User: The target is D,D-heptose 1,7-bisphosphate phosphatase from an unclassified Zixibacteria bacterium.

Target sequence: MKAKAVFLDRDGTLIQERGHISVLGQVKFIKGAYTALRKLQNLGFKLIIVSNQSGVARGILTETEVQKVNRYILSELEKRAIKINRIYYCPHHPEYGNQRYLRNCTCRKPGSGMVKQAQKRLNLSAKNSYVIGDKMTDIELAKNIKGKGILVLTGYGKRELSRLNSRRGRPDFVARNLLQAVKWIASNAK

Starting nanobody, numbered sequentially along the chain: QVQLVESGGGPVEAGGSLRLSCAASGRTIGIATMAWFRQAPGKEREFLSVLLPSVGFTSIADSVKGRFTMSRDPAKITVYLQMNGLKPEDTAVYYCAASRNAFGGYWDDEKGYSDWGQGTQVTVSS

This is the structural model for those sequences.
Amino acid sequence: MKAKAVFLDRDGTLIQERGHISVLGQVKFIKGAYTALRKLQNLGFKLIIVSNQSGVARGILTETEVQKVNRYILSELEKRAIKINRIYYCPHHPEYGNQRYLRNCTCRKPGSGMVKQAQKRLNLSAKNSYVIGDKMTDIELAKNIKGKGILVLTGYGKRELSRLNSRRGRPDFVARNLLQAVKWIASNAK
Amino acid sequence: QVQLVESGGGPVEAGGSLRLSCAASGRTIGIATMAWFRQAPGKEREFLSVLLPSVGFTSIADSVKGRFTMSRDPAKITVYLQMNGLKPEDTAVYYCAASRNAFGGYWDDEKGYSDWGQGTQVTVSS
Repeated sequence: MKAKAVFLDRDGTLIQERGHISVLGQVKFIKGAYTALRKLQNLGFKLIIVSNQSGVARGILTETEVQKVNRYILSELEKRAIKINRIYYCPHHPEYGNQRYLRNCTCRKPGSGMVKQAQKRLNLSAKNSYVIGDKMTDIELAKNIKGKGILVLTGYGKRELSRLNSRRGRPDFVARNLLQAVKWIASNAK
Repeated sequence: QVQLVESGGGPVEAGGSLRLSCAASGRTIGIATMAWFRQAPGKEREFLSVLLPSVGFTSIADSVKGRFTMSRDPAKITVYLQMNGLKPEDTAVYYCAASRNAFGGYWDDEKGYSDWGQGTQVTVSS
């Protein structure tokens, strides 16, 4: 039986948006994030973090710094009995970066490469899955995997909502924050 | 199953104002979108406005911008349509609609709404 999942953006969704986070002191969880993640876990969802970290391609961050921040996030969640099943990030960009990171890859959201890796590893069903993020690229990712997309208004979400005149990529739900998004998922997940 | 009940319609003189209400009941926690439409005699249903109850975002159709305003009661799932400067061409049945999904960018598409009120008649006399 294929498991259900929530694919979570990192910055602006789980932790406060601060541009390019490189040090642990910059990490602050969004209000209600722990409660939201526990609720998803109790509903039987696999929890997967998928983030674009184009700061690596821009030379602002190293992958070592991204990995250190990600390990810290996982450690803090584990202290609160919250297990993230997988964490993925994309360091590439199609328009800038050195030869290592300048590429038109499949992993950069709204591309589905990170989700496909998680689906294969954890035997997930995209149809029973949600994508939650603060940018329309997260909503487009949800459409590309035939899951449901939820736009949160933390991080960049208010700006993204104000630009919502396209007929493509509109969210299935718009939530003030991660906790409200999860309450909506709970109302659907029976 | 969401039940929608419109109220506040009736006769009004040109230039006048009306405030329509739509009260939602039943399984309201999952409502993602609420909207107002109208249908004049012999015409297709016309989108007027949308509101996202979760966050209070609204958008209004260009045809009524400046005259109509959509709002909500933050304590419950009730939405309002304030109509000012009414004209005889505003004569129509006004419908409240709701959807559990934000319906992929098609807020103005009536097919995206699963729940509809019975409508309330607005009649604007000259």

Advisor: All structures and binding outcomes here are computer predictions, not measurements.

User: The first step is A102V, F103Y and G105A in the binder's CDR3. Ala102 and Gly105 hydrogen-bond through their backbones to the target's Asp172 and Arg170, while Phe103 grazes Pro171. Which way does affinity move?

Advisor: Sharply downward, in the prediction. No reliable pose emerges. All three side chains grow, which may crowd a loop lying close to the target.

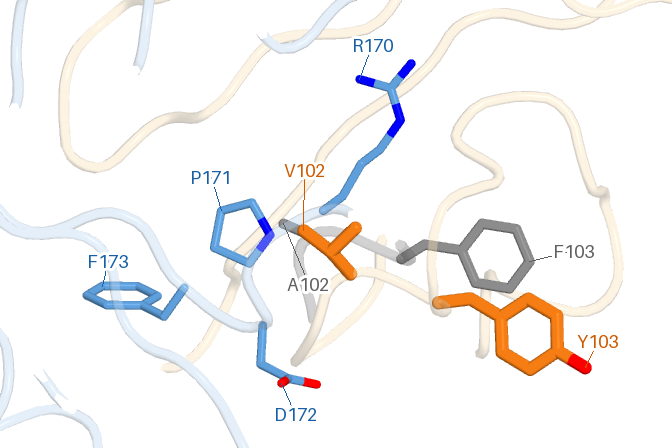
A102V and F103Y near the target's Arg170 to Phe173, with old side chains gray, new ones orange and target residues blue. In every panel, a dashed line is a polar contact in that particular model; the text follows the consensus of the predictions, so the two can differ.

User: Do A32F, N101Y and Y106E help or harm? Ala32 in CDR1 rests on the target's Phe173, Asn101 brushes Asp172 and Trp184, and Tyr106 lies against Arg167.

Advisor: They harm predicted binding badly. The model cannot place the binder with confidence, so no contacts show which substitution is responsible.

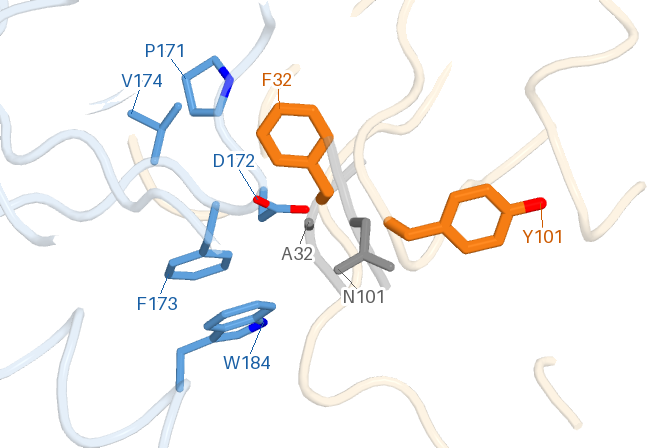
A32F and N101Y near the target's Asp172, Phe173 and Trp184.

User: Would L52W, A102I and G105L change binding? Leu52 in CDR2 touches the target's Val174, and the other two hold Asp172 and Arg170.

Advisor: Yes, it is predicted to be far weaker, with no dependable pose. Added bulk may obstruct the close approach that backbone hydrogen bonds need.

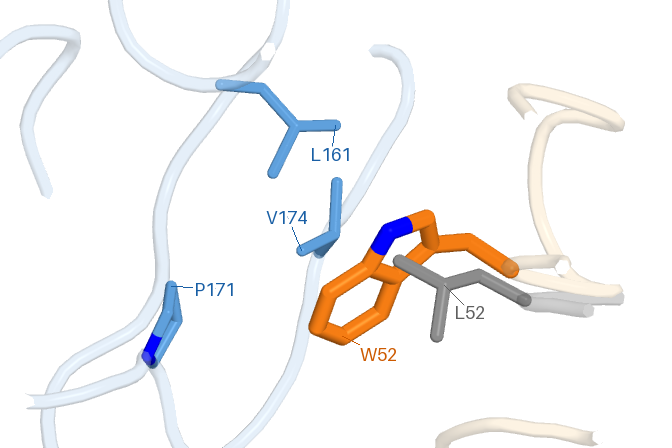
L52W beside the target's Leu161, Pro171 and Val174.

User: Where does affinity go with S59L and F103T? Ser59 in CDR2 has no stable contact, and Phe103 only skims the target's Pro171.

Advisor: Upward, by prediction, making this the parent sequence. Leu59 meets the target's Asn165, while Thr103 has no steady partner. The binder's Gly105 and Trp107 gain backbone-to-backbone bonds with Arg170 and Ser166, though Ala102 loses its bond to Asp172. Leucine's extra surface or a less bulky CDR3 could explain the gain.

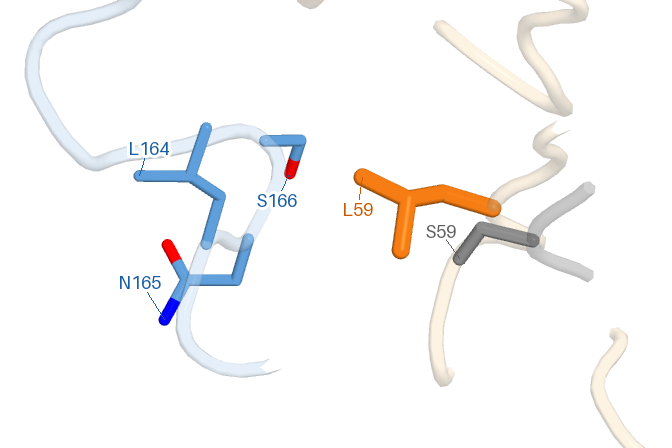
S59L beside the target's Leu164, Asn165 and Ser166.

User: Are S54H, Y106E and S114D helpful or harmful? Ser54 in CDR2 touches the target's Phe173 and bonds to Val174, Arg176 and Gln180. Tyr106 covers Arg167 to Gly169, and Ser114 has no lasting contact.

Advisor: Harmful, the model suggests. His54 keeps Phe173 and Arg176 but drops the other two bonds. Glu106 touches Ser166 and Arg167 without a salt bridge, and Asp114 stays free. The lost hydrogen bonds may account for the decline.

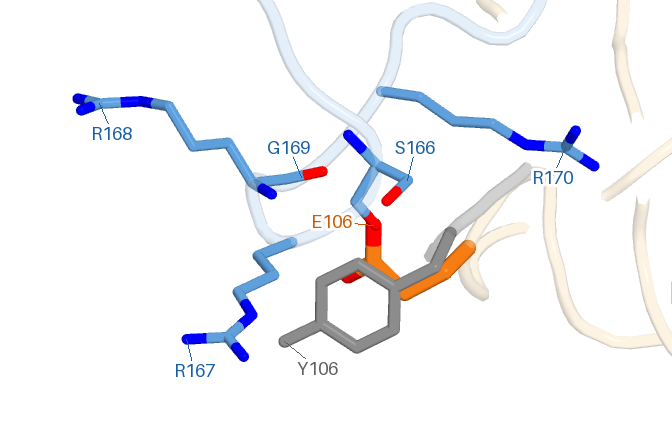
Y106E along the target's Ser166 to Arg170.

User: Would F57I, G104A and Y106F bind any differently from the parent sequence? Phe57 in CDR2 leans on the target's Leu161, Gly104 grazes Arg170, and Tyr106 covers Arg167 to Gly169.

Advisor: Yes, more weakly, as modelled. The binder shifts: Ile57 keeps Leu161 and Ala104 bonds to Asp172's backbone, but Phe106 loses contact and CDR1 lets go of Phe173 and Trp184. The new contacts apparently do not compensate.

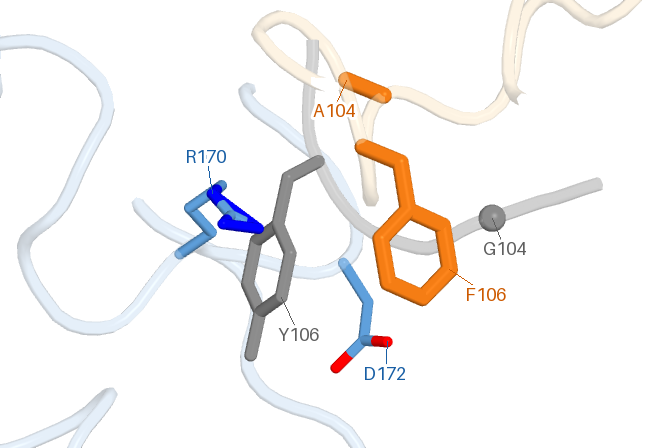
Y106F and G104A near the target's Arg170 and Asp172.

User: What happens to affinity with R100Y and Y106W? Arg100 in CDR3 bonds to the backbone of the target's Ser187, and Tyr106 rests on Arg167 to Gly169.

Advisor: Predicted affinity falls steeply, and no trustworthy pose remains. Tyrosine may lack arginine's flexible reach, or tryptophan may fit the target's loop poorly.

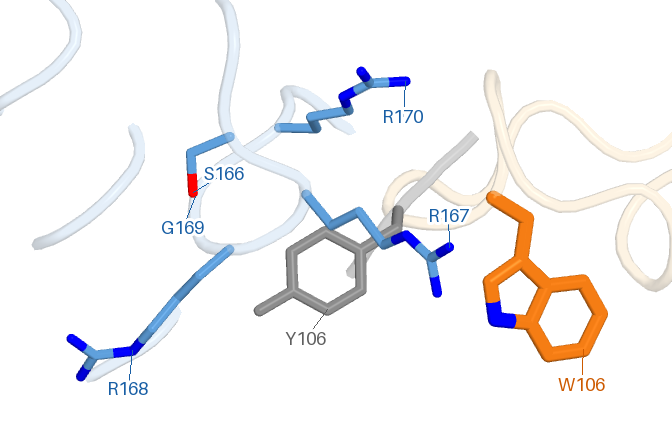
Y106W along the target's Ser166 to Arg170.

User: Do T103H, G104E and D108W help or hurt? Thr103 has no firm contact, Gly104 brushes the target's Arg170, and Asp108 in CDR3 touches Ser166 and forms a salt bridge with Arg167.

Advisor: They hurt greatly in the prediction, leaving the pose unresolved. Tryptophan cannot form that salt bridge, and replacing glycine may restrict the loop's turn.

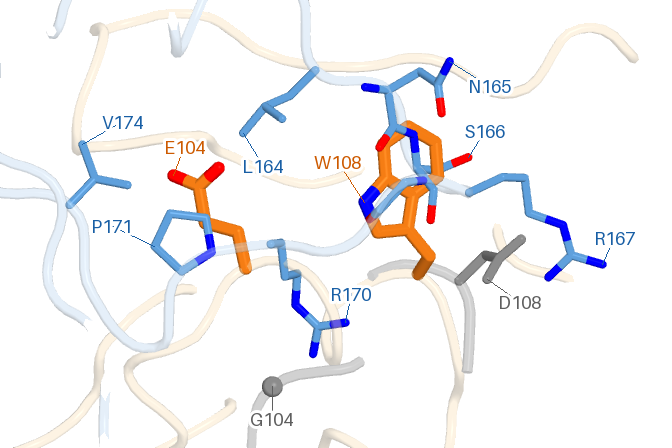
D108W and G104E near the target's Ser166, Arg167 and Arg170.

User: Would L52I, A102H and D108Q make a difference? Leu52 contacts the target's Val174, Ala102 sits against Asp172, and Asp108 pairs with Arg167.

Advisor: Yes, computed binding is much weaker. In a shifted pose, His102 reaches Phe173 and bonds to Trp184, but Ile52 loses Val174 and Gln108 merely grazes Leu164. These losses, with CDR1's contacts also gone, probably outweigh histidine's gains.

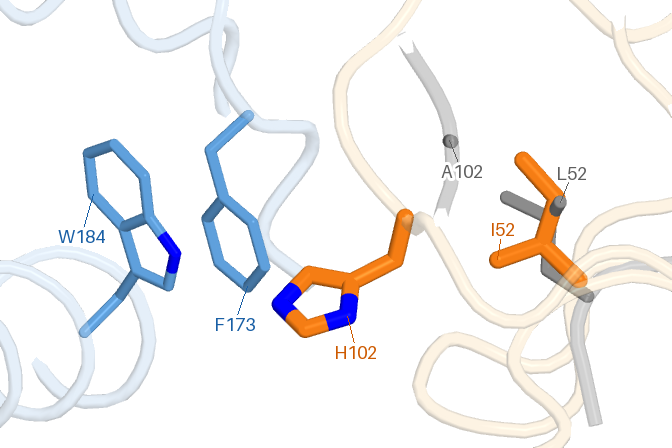
A102H and L52I, with the target's Phe173 and Trp184.

User: Which direction does affinity take with F57Y, R100K and D108P? The old residues engage the target's Leu161, Ser187 and Arg167, respectively.

Advisor: Far downward, according to the model, which finds no convincing pose. Proline removes a charge and constrains the backbone, though the other substitutions may contribute.

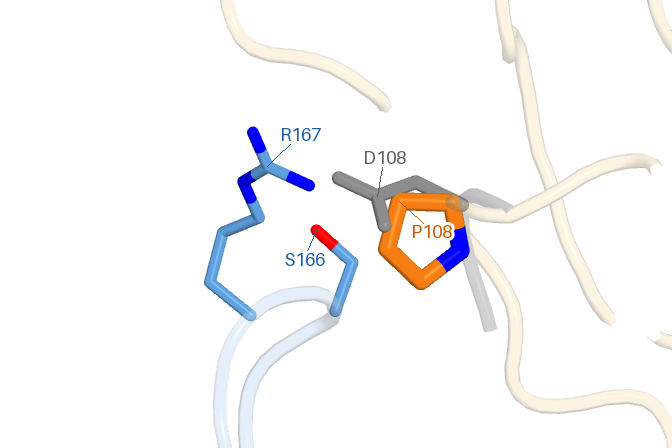
D108P beside the target's Ser166 and Arg167.

User: Tell me whether G30S with S54H helps or harms. Gly30 in CDR1 bonds through its backbone to the target's Trp184, and Ser54 holds Phe173, Val174, Arg176 and Gln180.

Advisor: The pair severely harms predicted binding, and the pose is uncertain. Serine might disfavor a backbone shape that glycine allows, but its effect cannot be separated from histidine's.

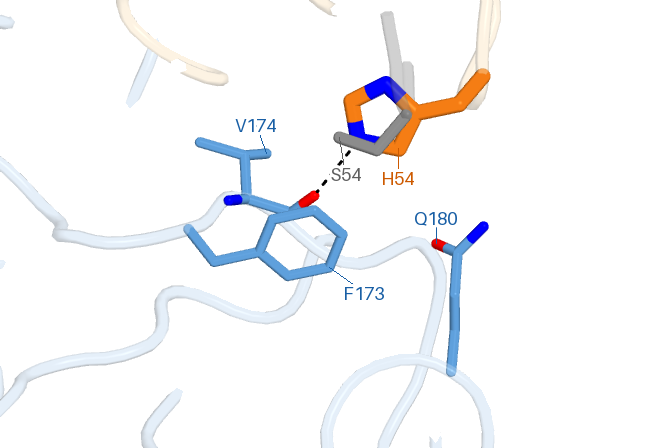
S54H beside the target's Phe173, Val174 and Gln180.

User: Would I31V and D108N alter binding? Ile31 in CDR1 lightly touches the target's Phe173, and Asp108 has its salt bridge to Arg167.

Advisor: Yes, it is expected to be far weaker, with no credible pose. Both substitutions are modest, but this parent sequence may depend on the charge pair that asparagine removes.

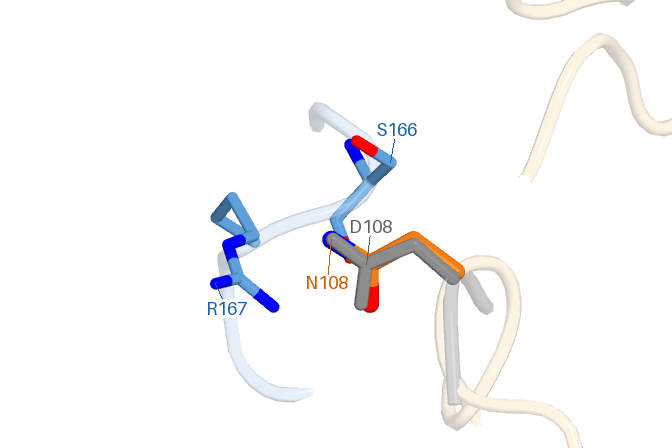
D108N beside the target's Ser166 and Arg167.

User: How does affinity move with V55F, L59D and G104I? Val55 in CDR2 nestles among the target's Leu153, Val174, Ala175 and Arg176. Leu59 touches Asn165, and Gly104 skims Arg170.

Advisor: It drops heavily in the prediction, and the binder finds no settled position. Phenylalanine may overfill valine's niche, while the other substitutions add charge and stiffen CDR3.

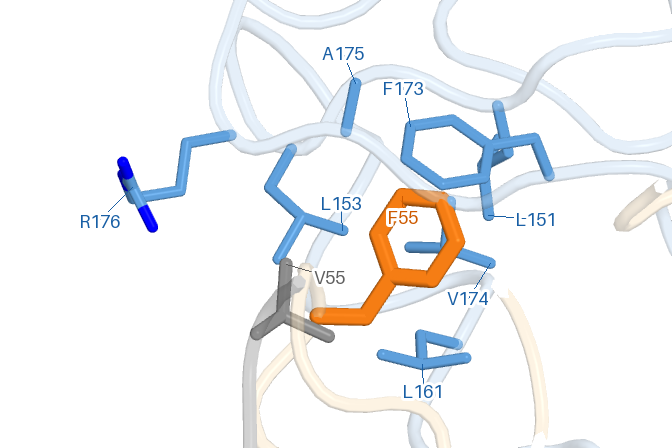
V55F among the target's Leu153, Val174, Ala175 and Arg176.

User: Do S54H, G105S and W107Y help or harm? Ser54 holds the target's Phe173, Val174, Arg176 and Gln180. Gly105 bonds to Arg170, and Trp107 lies on Leu164 and Arg170 and bonds to Ser166.

Advisor: They help predicted binding, and this becomes the parent sequence. The binder shifts, giving up CDR1's contacts with Phe173 and Trp184. His54 keeps all of serine's partners, and Ser105 holds Arg170 while adding a bond to Pro171's backbone. Tyr107 rests on Leu161 and Leu164 and bonds to Leu161's backbone. Since S54H also appears in two losing steps, the new CDR3 hydroxyls seem the likelier cause, though neither is tested alone.

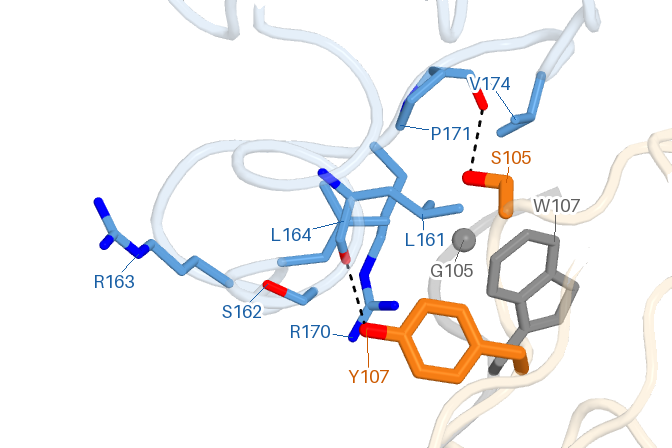
W107Y and G105S near the target's Leu161, Leu164, Arg170 and Pro171.

User: Would F57L, A102Q and D108N bind differently from this parent sequence? Phe57 now touches the target's Leu153, Lys158 and Leu161, Ala102 grazes Phe173, and Asp108 forms a salt bridge with Arg170.

Advisor: Yes, more strongly by prediction, so all three carry forward. Leu57 keeps only Lys158, and Gln102 still just brushes Phe173. Asn108 hydrogen-bonds to Arg170 and Leu164's backbone, while Tyr107 adds a bond to Ser162's backbone. Asparagine's amide can both donate and accept hydrogen bonds, which may suit this pose, although D108N is part of a losing step in the earlier one.

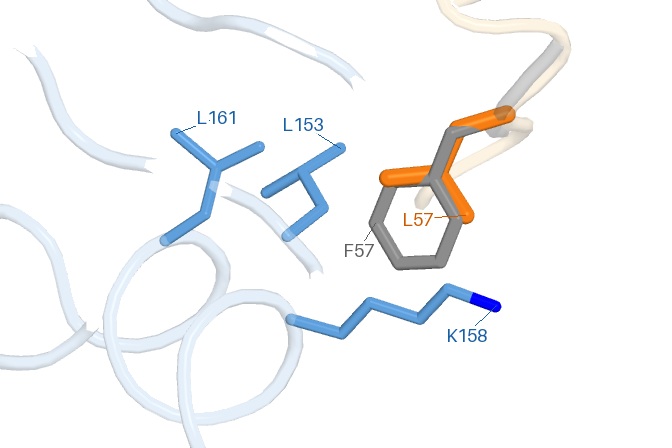
F57L beside the target's Leu153, Lys158 and Leu161.

User: Where do H54Q and T103L take affinity? Both old residues now lie against the target's Phe173 and bond to Val174's backbone, and His54 also bonds to Arg176 and Gln180.

Advisor: Far downward, as computed. Gln54 only grazes Arg176 and Gln180, and Leu103 has no stable contact. Releasing two holds on the same target strand is the likely cause.

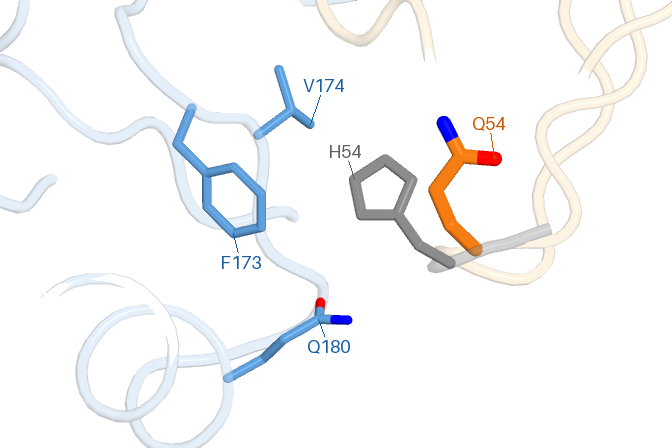
H54Q beside the target's Phe173, Val174 and Gln180.

User: Do S105A and Y107R help or harm? Ser105 bonds to the target's Arg170 and Pro171, while Tyr107 bonds to Leu161 and Ser162 and rests on Leu161 and Leu164.

Advisor: They do major harm to predicted binding, with no reliable pose. Both hydroxyls disappear, and arginine brings positive charge near Arg170, either of which could unsettle CDR3.

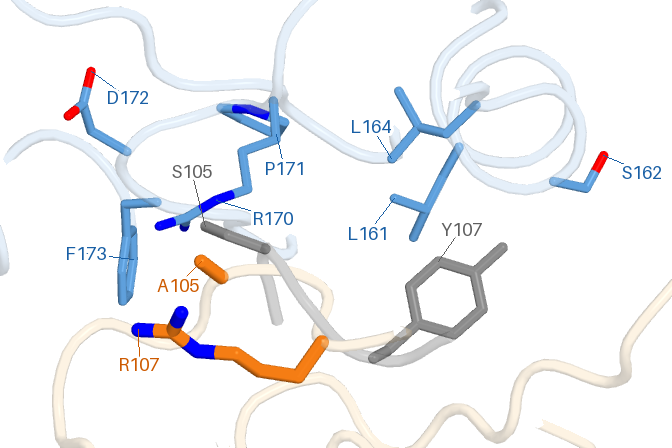
S105A and Y107R near the target's Leu161, Ser162, Arg170 and Pro171.

User: Which design is best overall?

Advisor: The one carrying S54H, F57L, S59L, A102Q, F103T, G105S, W107Y and D108N. It has a confidently modelled interface and is predicted to bind far better than the start.

Its sequence: QVQLVESGGGPVEAGGSLRLSCAASGRTIGIATMAWFRQAPGKEREFLSVLLPHVGLTLIADSVKGRFTMSRDPAKITVYLQMNGLKPEDTAVYYCAASRNQTGSYYNDEKGYSDWGQGTQVTVSS

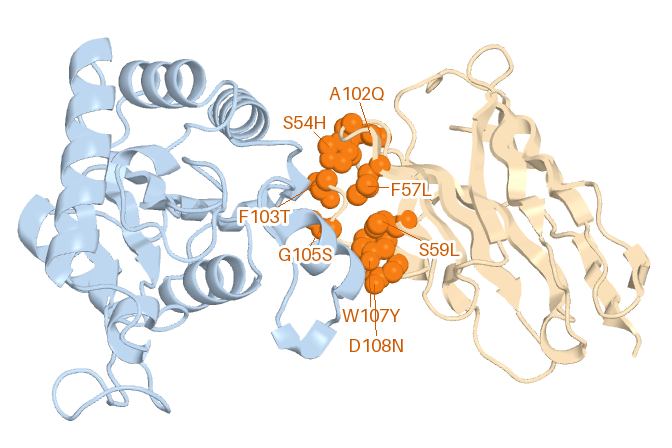
The whole final complex, with the target pale blue, the binder pale orange and side chains that differ from the start as orange spheres.

User: What does this target want from a binder?

Advisor: The predictions favor CDR2 and CDR3 gripping the target's Phe173 to Arg176 stretch, the region from Lys158 to Leu164, and the loop at Arg170. In the binder, His54 and a compact Thr103 rest on Phe173 and bond to Val174's backbone. Aliphatic side chains supply packing: Val55 on Leu153 and Ala175, Leu57 on Lys158, and Leu59 on Leu161.

The rest of CDR3 favors neutral hydrogen bonders: a small serine at 105 for Pro171's backbone, tyrosine at 106 against Arg170, tyrosine at 107 for Leu161 to Leu164, and asparagine at 108 for Leu164 and Arg170.

The predictions argue against extra bulk at 52 and 55, nonpolar replacements at 105, and replacing Gly104 or Tyr106. Every step combines substitutions, so these preferences are inferences, and those at 54 and 108 appear to depend on the surrounding sequence and pose.